Substitutions in a nanobody against a Cyanovirin-N domain-containing protein

The target is a Cyanovirin-N domain-containing protein from Rhizoctonia solani.

Target sequence: MPDLRSFDTCQNMRIKQYNWLVATTTTHSGQEAESEIDLNEFIGMGGVKAYWGGRNLSLFSTHLRMDGTVLQFTMVKMSGPKYDPIIEYEDGSINLKEHIWVDHEGKLVYVS

Starting nanobody, numbered sequentially along the chain: EVQLVESGGGLVQAGGSLRLSCVASGIDVMDNFFAWYRQPPGNERDWVATIVAQRTDYADSVKGRFTVSRDNAKNTLYLQMNSLEPEDTATYYCWDILRKIWGQGTLVTVSS

In silico complex, binder last:
Amino acid sequence: MPDLRSFDTCQNMRIKQYNWLVATTTTHSGQEAESEIDLNEFIGMGGVKAYWGGRNLSLFSTHLRMDGTVLQFTMVKMSGPKYDPIIEYEDGSINLKEHIWVDHEGKLVYVS
Amino acid sequence: EVQLVESGGGLVQAGGSLRLSCVASGIDVMDNFFAWYRQPPGNERDWVATIVAQRTDYADSVKGRFTVSRDNAKNTLYLQMNSLEPEDTATYYCWDILRKIWGQGTLVTVSS
């Protein structure tokens, strides 16, 4: 992975609008930048666990937030009638540095 | 104390559009789950739409015409109503699914 830097070099990691990872990154020349990446394009929910290579994590979760490089979230399990669903919660996490990097221009990128 | 306050109702001609608002206090709309109901004059409340996490569901009679969304900055739930018909005339309520709390309602009248 030439010219990629670790996600743990970023600052101010946070979640915007349910599914967007936002961070302050640094370009190759050392200039600060803001970058966003849509987590719904590459993280899904299967059973009780988030997984890489899926989609639409935020459809099935709430309280997405960052703790350092770790995405924390609450899985939302739904059953019963759609007009009055039964809702159950279970906490989960996934470390974004496993697959999120910073490119030469300071942009967040997903690497499978 | 959790409170829900609807607004945006009024008189509109058939074929028109209207956006209802439900302003929440005591909870964040971002992290909570809601439904829209409506009560036609002289009738019982009917389910209109549900939003749980980022998943939305609609009654067949409004599917394709109504859209639920959130504006987290304003702590507000919206119901966008397009292609209105006289049969959509009702008092519209937002409802907190988990807490079973109703708003006060906002009247929508659709004239032919």

All structures and binding outcomes here are predictions, with no laboratory measurement behind them.

Trial 1 makes the substitutions M30I and R99N in the starting nanobody, our first incumbent. Met30, in the CDR1 loop, packs against target Tyr18, while Arg99, in CDR3, has no lasting target contact. Against the target, this variant shows a predicted loss in affinity and is set aside. Ile30 still touches Tyr18 and adds a backbone hydrogen bond to target Thr62, and Asn99 finds no partner. Elsewhere, binder Asp31 loses its hydrogen bond to Thr62 and binder Lys100 its salt bridge with target Asp84, which may outweigh the new bond.

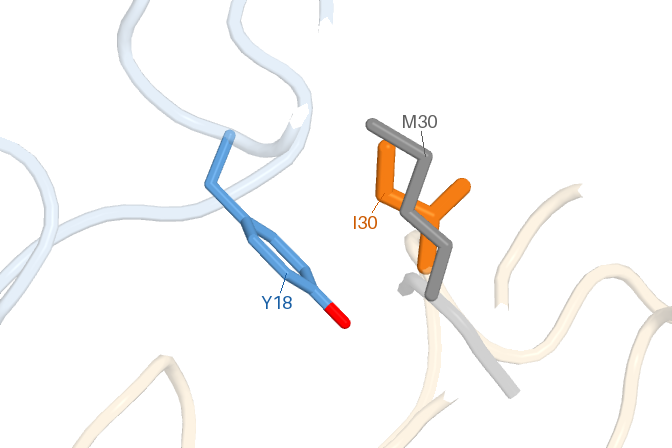
M30I beside target Tyr18, with the old side chain in gray, the new one in orange and the target in blue. These views use one predicted model apiece and draw its polar contacts as dashes; only those that persist from model to model count as bonds in the text.

Trial 2 pairs Q54Y with I97P. Gln54, in CDR2, rests against target Tyr18, Ser58 and Leu59, and Ile97, in CDR3, against target Pro85. For this pair, the predicted binding verdict is strongly unfavorable, and the incumbent stays. The variant has no reliable placement on the target, so its contacts cannot be read. Proline may distort CDR3, or tyrosine may fit poorly in the glutamine's space.

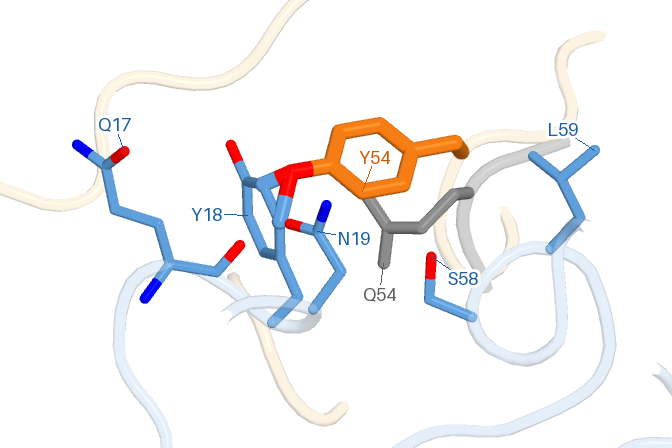
Q54Y with target Tyr18, Ser58 and Leu59.

Trial 3 changes CDR1 with M30D and F33L. Met30 touches target Tyr18, and Phe33 covers target Val76, Ile87 and Tyr89. If we introduce both, we can expect much looser binding, so neither is kept. The modelled complex is too uncertain to interpret. Plausibly, leucine covers the hydrophobic patch less fully, or charged aspartate is a poor neighbor for an aromatic ring.

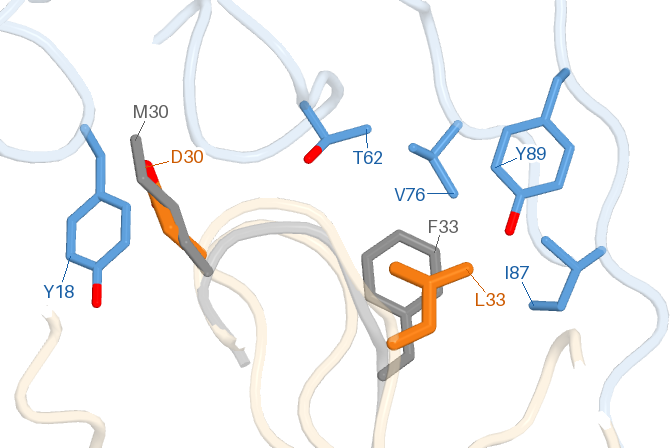
F33L and M30D with target Tyr18, Val76, Ile87 and Tyr89.

Trial 4 makes W95L and L98F in CDR3. Trp95 only grazes target Tyr83 and Asp84, while Leu98 lies against target Ile87 and Tyr89. The variant shows a large computed loss in affinity and is dropped. No dependable binding arrangement emerges. Both new side chains are hydrophobic, so the trouble may be shape, with one position shrinking as the other grows.

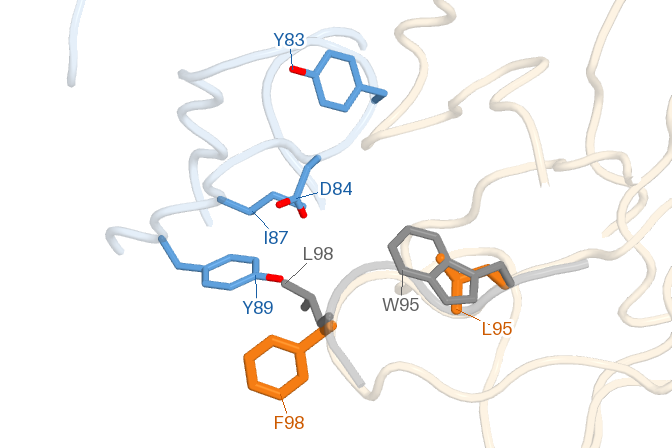
L98F and W95L with target Tyr83, Asp84, Ile87 and Tyr89.

Trial 5 combines F33Y and T50W. Phe33 sits on target Val76, Ile87 and Tyr89, and Thr50, in CDR2, hydrogen-bonds to the backbone of target Lys82. The predicted verdict on binding is strongly unfavorable, leaving the incumbent in place. Where this variant would sit is unclear. Tryptophan removes a bonding hydroxyl and adds considerable bulk, while tyrosine brings a polar group to a largely nonpolar patch. Either could be costly.

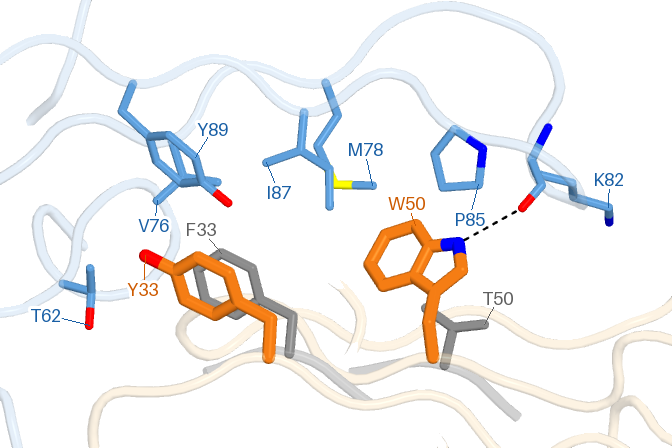
F33Y and T50W with target Val76, Met78, Lys82, Ile87 and Tyr89.

Trial 6 tries F33Y with Q54F. Phe33 contacts target Val76, Ile87 and Tyr89, and Gln54 contacts target Tyr18, Ser58 and Leu59. With these substitutions we can expect much looser binding, and the incumbent holds. No trustworthy contacts are available. Sharing F33Y with the previous trial casts suspicion on the added hydroxyl, although its companion substitution could be responsible each time.

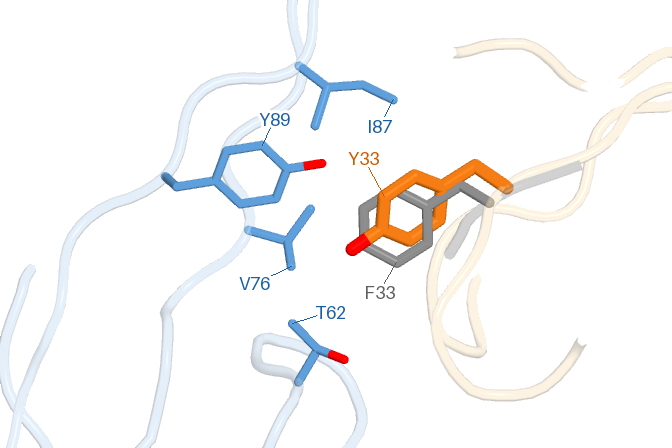
F33Y with target Thr62, Val76, Ile87 and Tyr89.

Trial 7 makes Q54M and I97L. Gln54 lies against target Tyr18, Ser58 and Leu59, and Ile97 against target Pro85. The prediction is a large loss in affinity, so the pair is discarded. The variant cannot be positioned with confidence. Because side-chain size hardly changes, the glutamine's polar amide or the isoleucine's particular branching may matter.

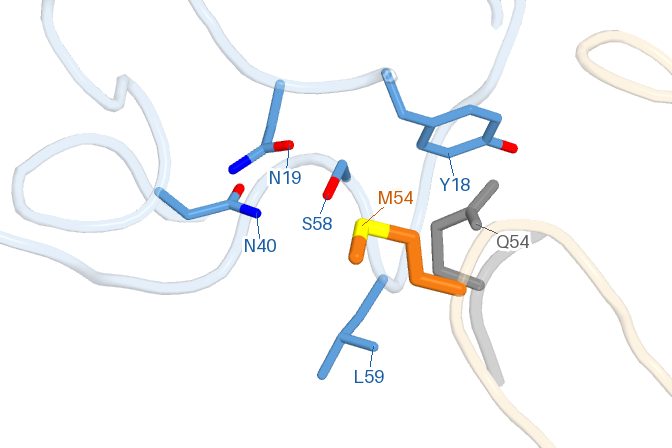
Q54M with target Tyr18, Asn19, Asn40, Ser58 and Leu59.

Trial 8 alters CDR2 with R55Y and D57T. Arg55 leans on target Leu59 and Phe60, and Asp57 touches target Lys82 and forms a salt bridge with it. The computed binding verdict is strongly unfavorable, and nothing is carried forward. The bound geometry is unresolved. A rigid ring may fail to follow the surface as flexible arginine does, and threonine gives up the charge pairing with little to offer in return.

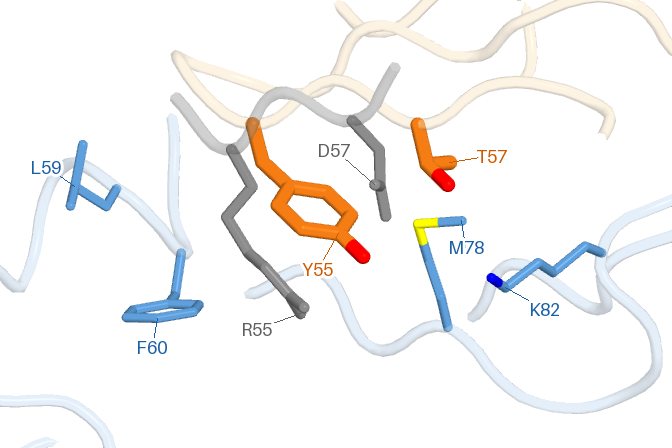
R55Y and D57T with target Leu59, Phe60, Met78 and Lys82.

Trial 9 pairs D57K with I97V. Asp57 is the salt-bridge partner of target Lys82, and Ile97 touches target Pro85. If we make both changes, the prediction is much looser binding, so the incumbent remains. There is no reliable complex to inspect, but a binder lysine facing Lys82 could be repelled, and the shorter valine may reach Pro85 less well.

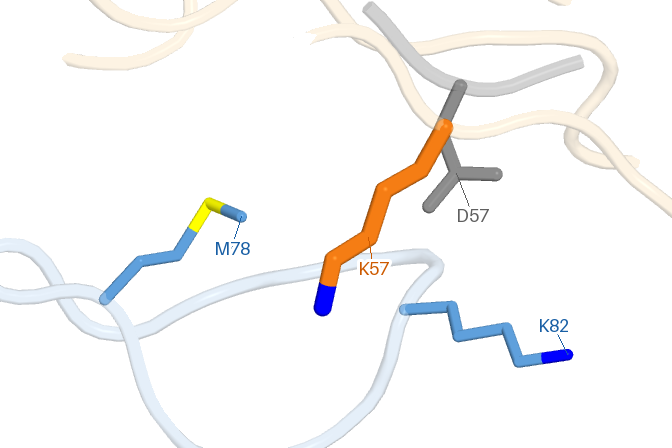
D57K with target Met78 and Lys82.

Trial 10 makes V52L and K100T. Val52, in CDR2, nestles against target Met78 and Ile87, while Lys100, in CDR3, forms a salt bridge with target Asp84. This variant has a large predicted loss in affinity and is not kept. Its placement is uncertain. Threonine cannot preserve the salt bridge, whose loss also accompanied the decline in trial 1, and leucine may crowd a site that suits valine.

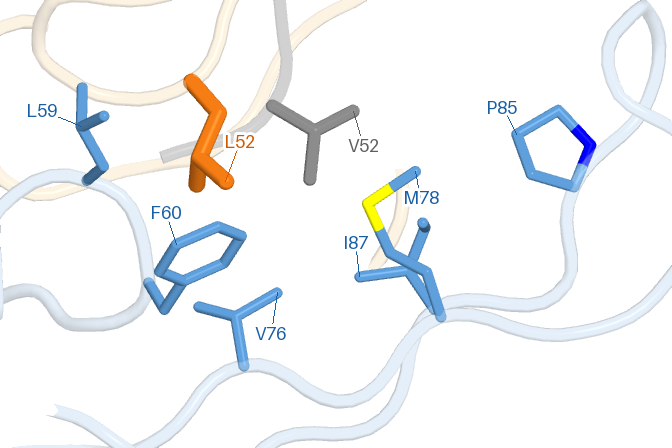
V52L with target Val76, Met78, Pro85 and Ile87.

Trial 11 combines D31S and F33L in CDR1. Asp31 hydrogen-bonds to target Thr62 and touches target His63, and Phe33 covers target Val76, Ile87 and Tyr89. The modelled verdict on binding is strongly unfavorable, and the incumbent stands. No clear interface emerges. As in trial 3, losing the aromatic ring may hurt, though serine might also fall short of Thr62.

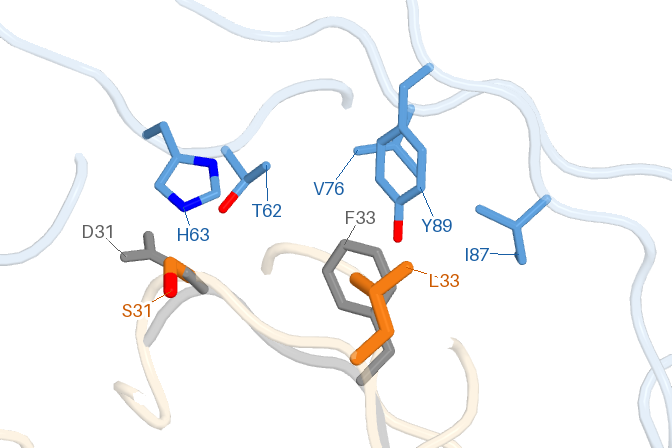
F33L and D31S with target Thr62, His63, Val76, Ile87 and Tyr89.

Trial 12 makes D31N and A53L. Asp31 engages target Thr62 and His63, and Ala53, in CDR2, touches target Val76. With both introduced, we can expect looser binding, so they are left behind. The new contacts cannot be assigned reliably. Asparagine keeps the aspartate's shape but lacks its charge, which could weaken the hydrogen bond, and leucine may be too large for the space beside Val76.

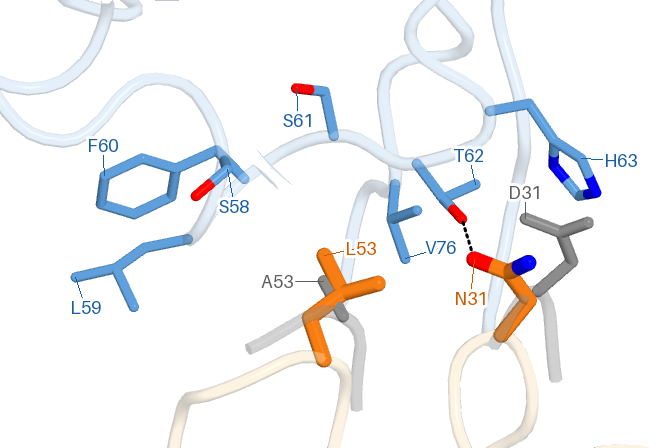
A53L and D31N with target Leu59, Ser61, Thr62, His63 and Val76.

Trial 13 pairs A53G with I97E. Ala53 meets target Val76 and Ile97 meets target Pro85, both nonpolar contacts. The computed result is a large loss in affinity, and the incumbent is unchanged. No convincing complex forms in the model. Glycine removes a packing methyl group and may loosen the loop, while glutamate would put a charge against the proline ring.

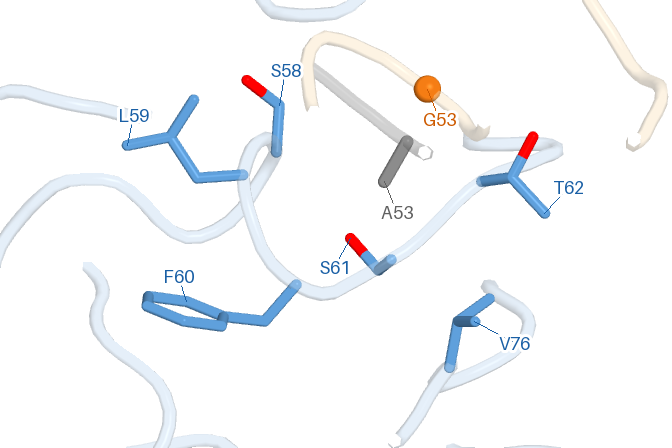
A53G with target Leu59, Ser61 and Val76.

Trial 14 makes M30Y and A53T. Met30 rests on target Tyr18, and Ala53 on target Val76. The predicted binding verdict is favorable, and this variant becomes the incumbent. Tyr30 keeps the packing against Tyr18 and adds hydrogen bonding with it that involves the backbone of each residue. Thr53 still touches Val76 and now hydrogen-bonds to the backbone of target Leu59. Binder Asn72, in the framework, stops packing against Tyr18. Adding polar bonds while preserving the packing at both changed positions probably explains the gain, though neither substitution can be credited alone.

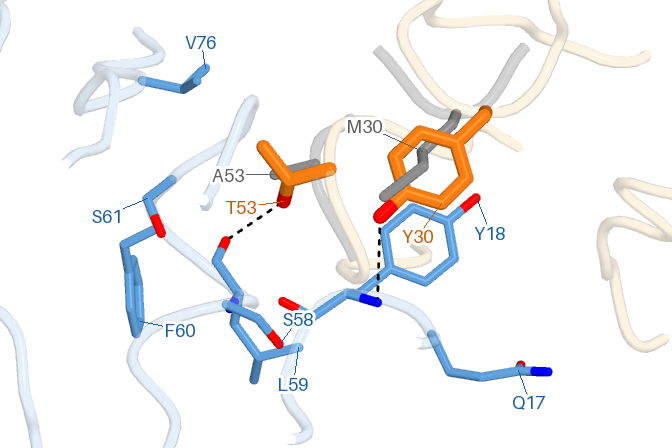
A53T and M30Y with target Tyr18, Leu59, Ser61 and Val76.

Trial 15 adds Q54M and K100P to the new incumbent. Here Gln54 touches target Tyr18, and Lys100 pairs with target Asp84. If we introduce these, we can expect much looser binding, so both are rejected. The variant's own position on the target is uncertain. Proline removes the positive charge and may strain CDR3, and the glutamine's amide may be missed, as suspected in trial 7.

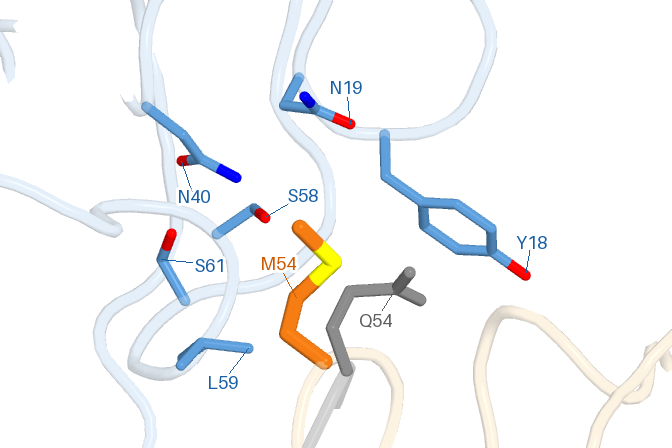
Q54M, overlaid on the earlier design's pose, with target Tyr18, Ser58 and Leu59.

Trial 16 makes D57Y and L98I. In the incumbent, Asp57 touches target Lys82 without the original salt bridge, and Leu98 touches target Ile87. The variant shows a predicted gain in affinity and becomes the incumbent, retaining M30Y and A53T. Tyr57 packs against target Met78 as well as Lys82, Ile98 keeps the Ile87 contact, and binder Trp95 now settles against target Asp84. A broad ring plausibly suits methionine and the lysine's hydrocarbon stem better than a short carboxylate does, although L98I may also help by adjusting CDR3.

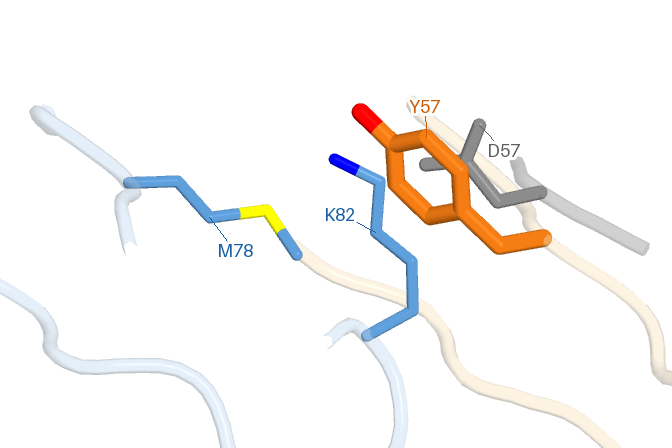
D57Y with target Met78 and Lys82.

Trial 17 combines F33Y and T53S. Phe33 now contacts target Thr62, Val76, Ile87 and Tyr89. Thr53 bonds to the backbone of target Leu59 and touches target Ser61 and Val76. The computed binding verdict is strongly unfavorable, and the incumbent stays. Tyr33 loses Thr62 but keeps the rest of the patch. Ser53 bonds to the Ser61 backbone instead of Leu59 and loses its packing. This suggests that threonine's methyl group both fills space and orients the hydroxyl, though F33Y, present in earlier predicted losses, may be responsible too.

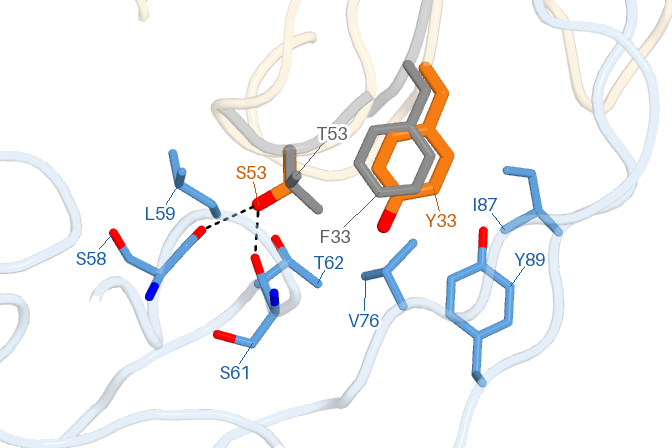
F33Y and T53S with target Leu59, Ser61, Thr62, Val76, Ile87 and Tyr89.

Trial 18 makes W95S and K100N in CDR3. Both original residues engage target Asp84, Trp95 through packing and Lys100 through a salt bridge. With both replaced, the prediction is much looser binding, and the pair is dropped. The modelled interface is unreliable, but small serine and neutral asparagine probably leave Asp84 without its packing partner and its countercharge.

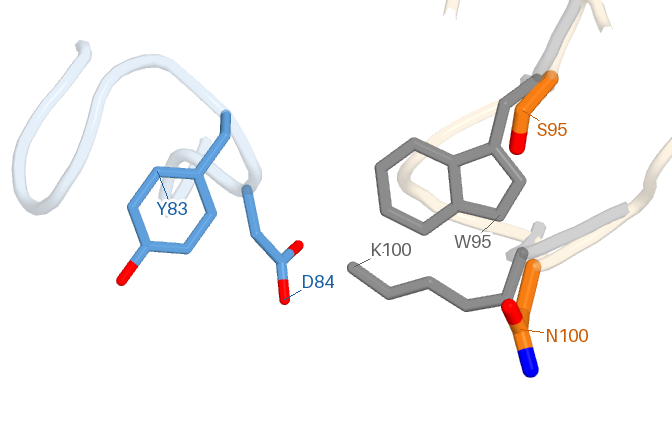
W95S and K100N, overlaid on the earlier design's pose, with target Tyr83 and Asp84.

Trial 19 pairs T53N with R55Y. Thr53 bonds to the backbone of target Leu59 and touches target Ser61 and Val76. Arg55 now hydrogen-bonds to the backbones of Leu59 and Val76 and lies against target Leu59, Phe60 and Met78. This variant has a large predicted loss in affinity and is set aside. Its contacts cannot be determined. Tyrosine is unlikely to reproduce arginine's bridging hydrogen bonds, and asparagine lacks threonine's methyl group.

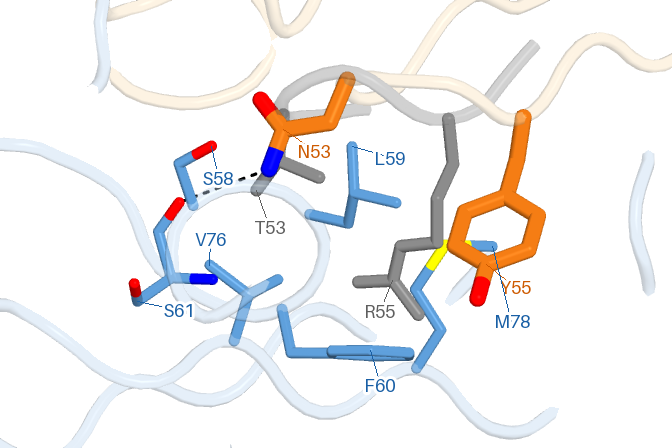
T53N and R55Y with target Leu59, Phe60, Ser61, Val76 and Met78.

The best design overall is the incumbent from trial 16, carrying M30Y, A53T, D57Y and L98I. It is predicted to bind far better than the starting nanobody, with moderate confidence in the modelled interface.

Final sequence: EVQLVESGGGLVQAGGSLRLSCVASGIDVYDNFFAWYRQPPGNERDWVATIVTQRTYYADSVKGRFTVSRDNAKNTLYLQMNSLEPEDTATYYCWDIIRKIWGQGTLVTVSS

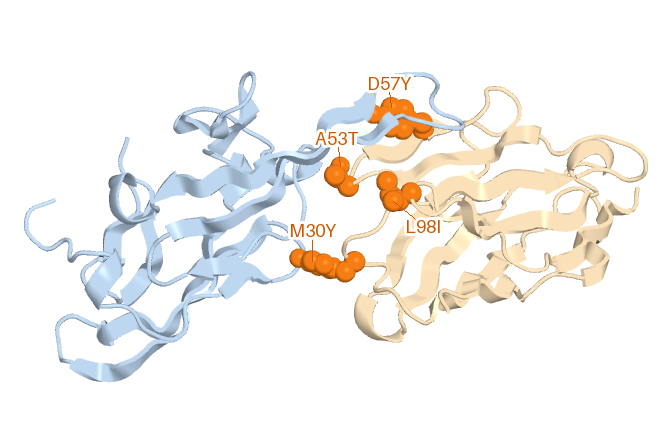
The whole final complex, with the target in pale blue, the binder in pale orange and the side chains that differ from the start as orange spheres.

The predictions favor a binder that covers the target's hydrophobic surface closely and hydrogen-bonds to the nearby backbone. Since substitutions always come in pairs here, the preference at any single position is an inference. Binder Phe33, Val52 and Ile98 together cover target Val76, Met78, Ile87 and Tyr89, and binder Ile97 meets target Pro85, which calls for a plain aromatic ring at position 33 and branched nonpolar side chains at the others. Tyrosine is favored at binder position 30, against target Tyr18, and at 57, against target Met78 and Lys82. Position 53 suits threonine, which is small and can both pack and bond.

The polar binder residues worth keeping are Asp31 for target Thr62 and His63, Gln54 beside target Tyr18 and Leu59, Arg55 for the target backbone at Leu59 and Val76, and Lys100, accompanied by Trp95, for target Asp84. Binder Tyr37, Trp47 and Thr50 hold the target loop at Lys82 and Tyr83, and binder Asn72 bonds to target Tyr18.

The predictions argue against leucine or tyrosine at binder position 33, extra bulk at 50 or 52, and glycine, serine, asparagine or leucine at 53. They also discourage a positive charge at 57, proline in place of CDR3 contact residues, a smaller side chain at 95, and removing the charge at 100.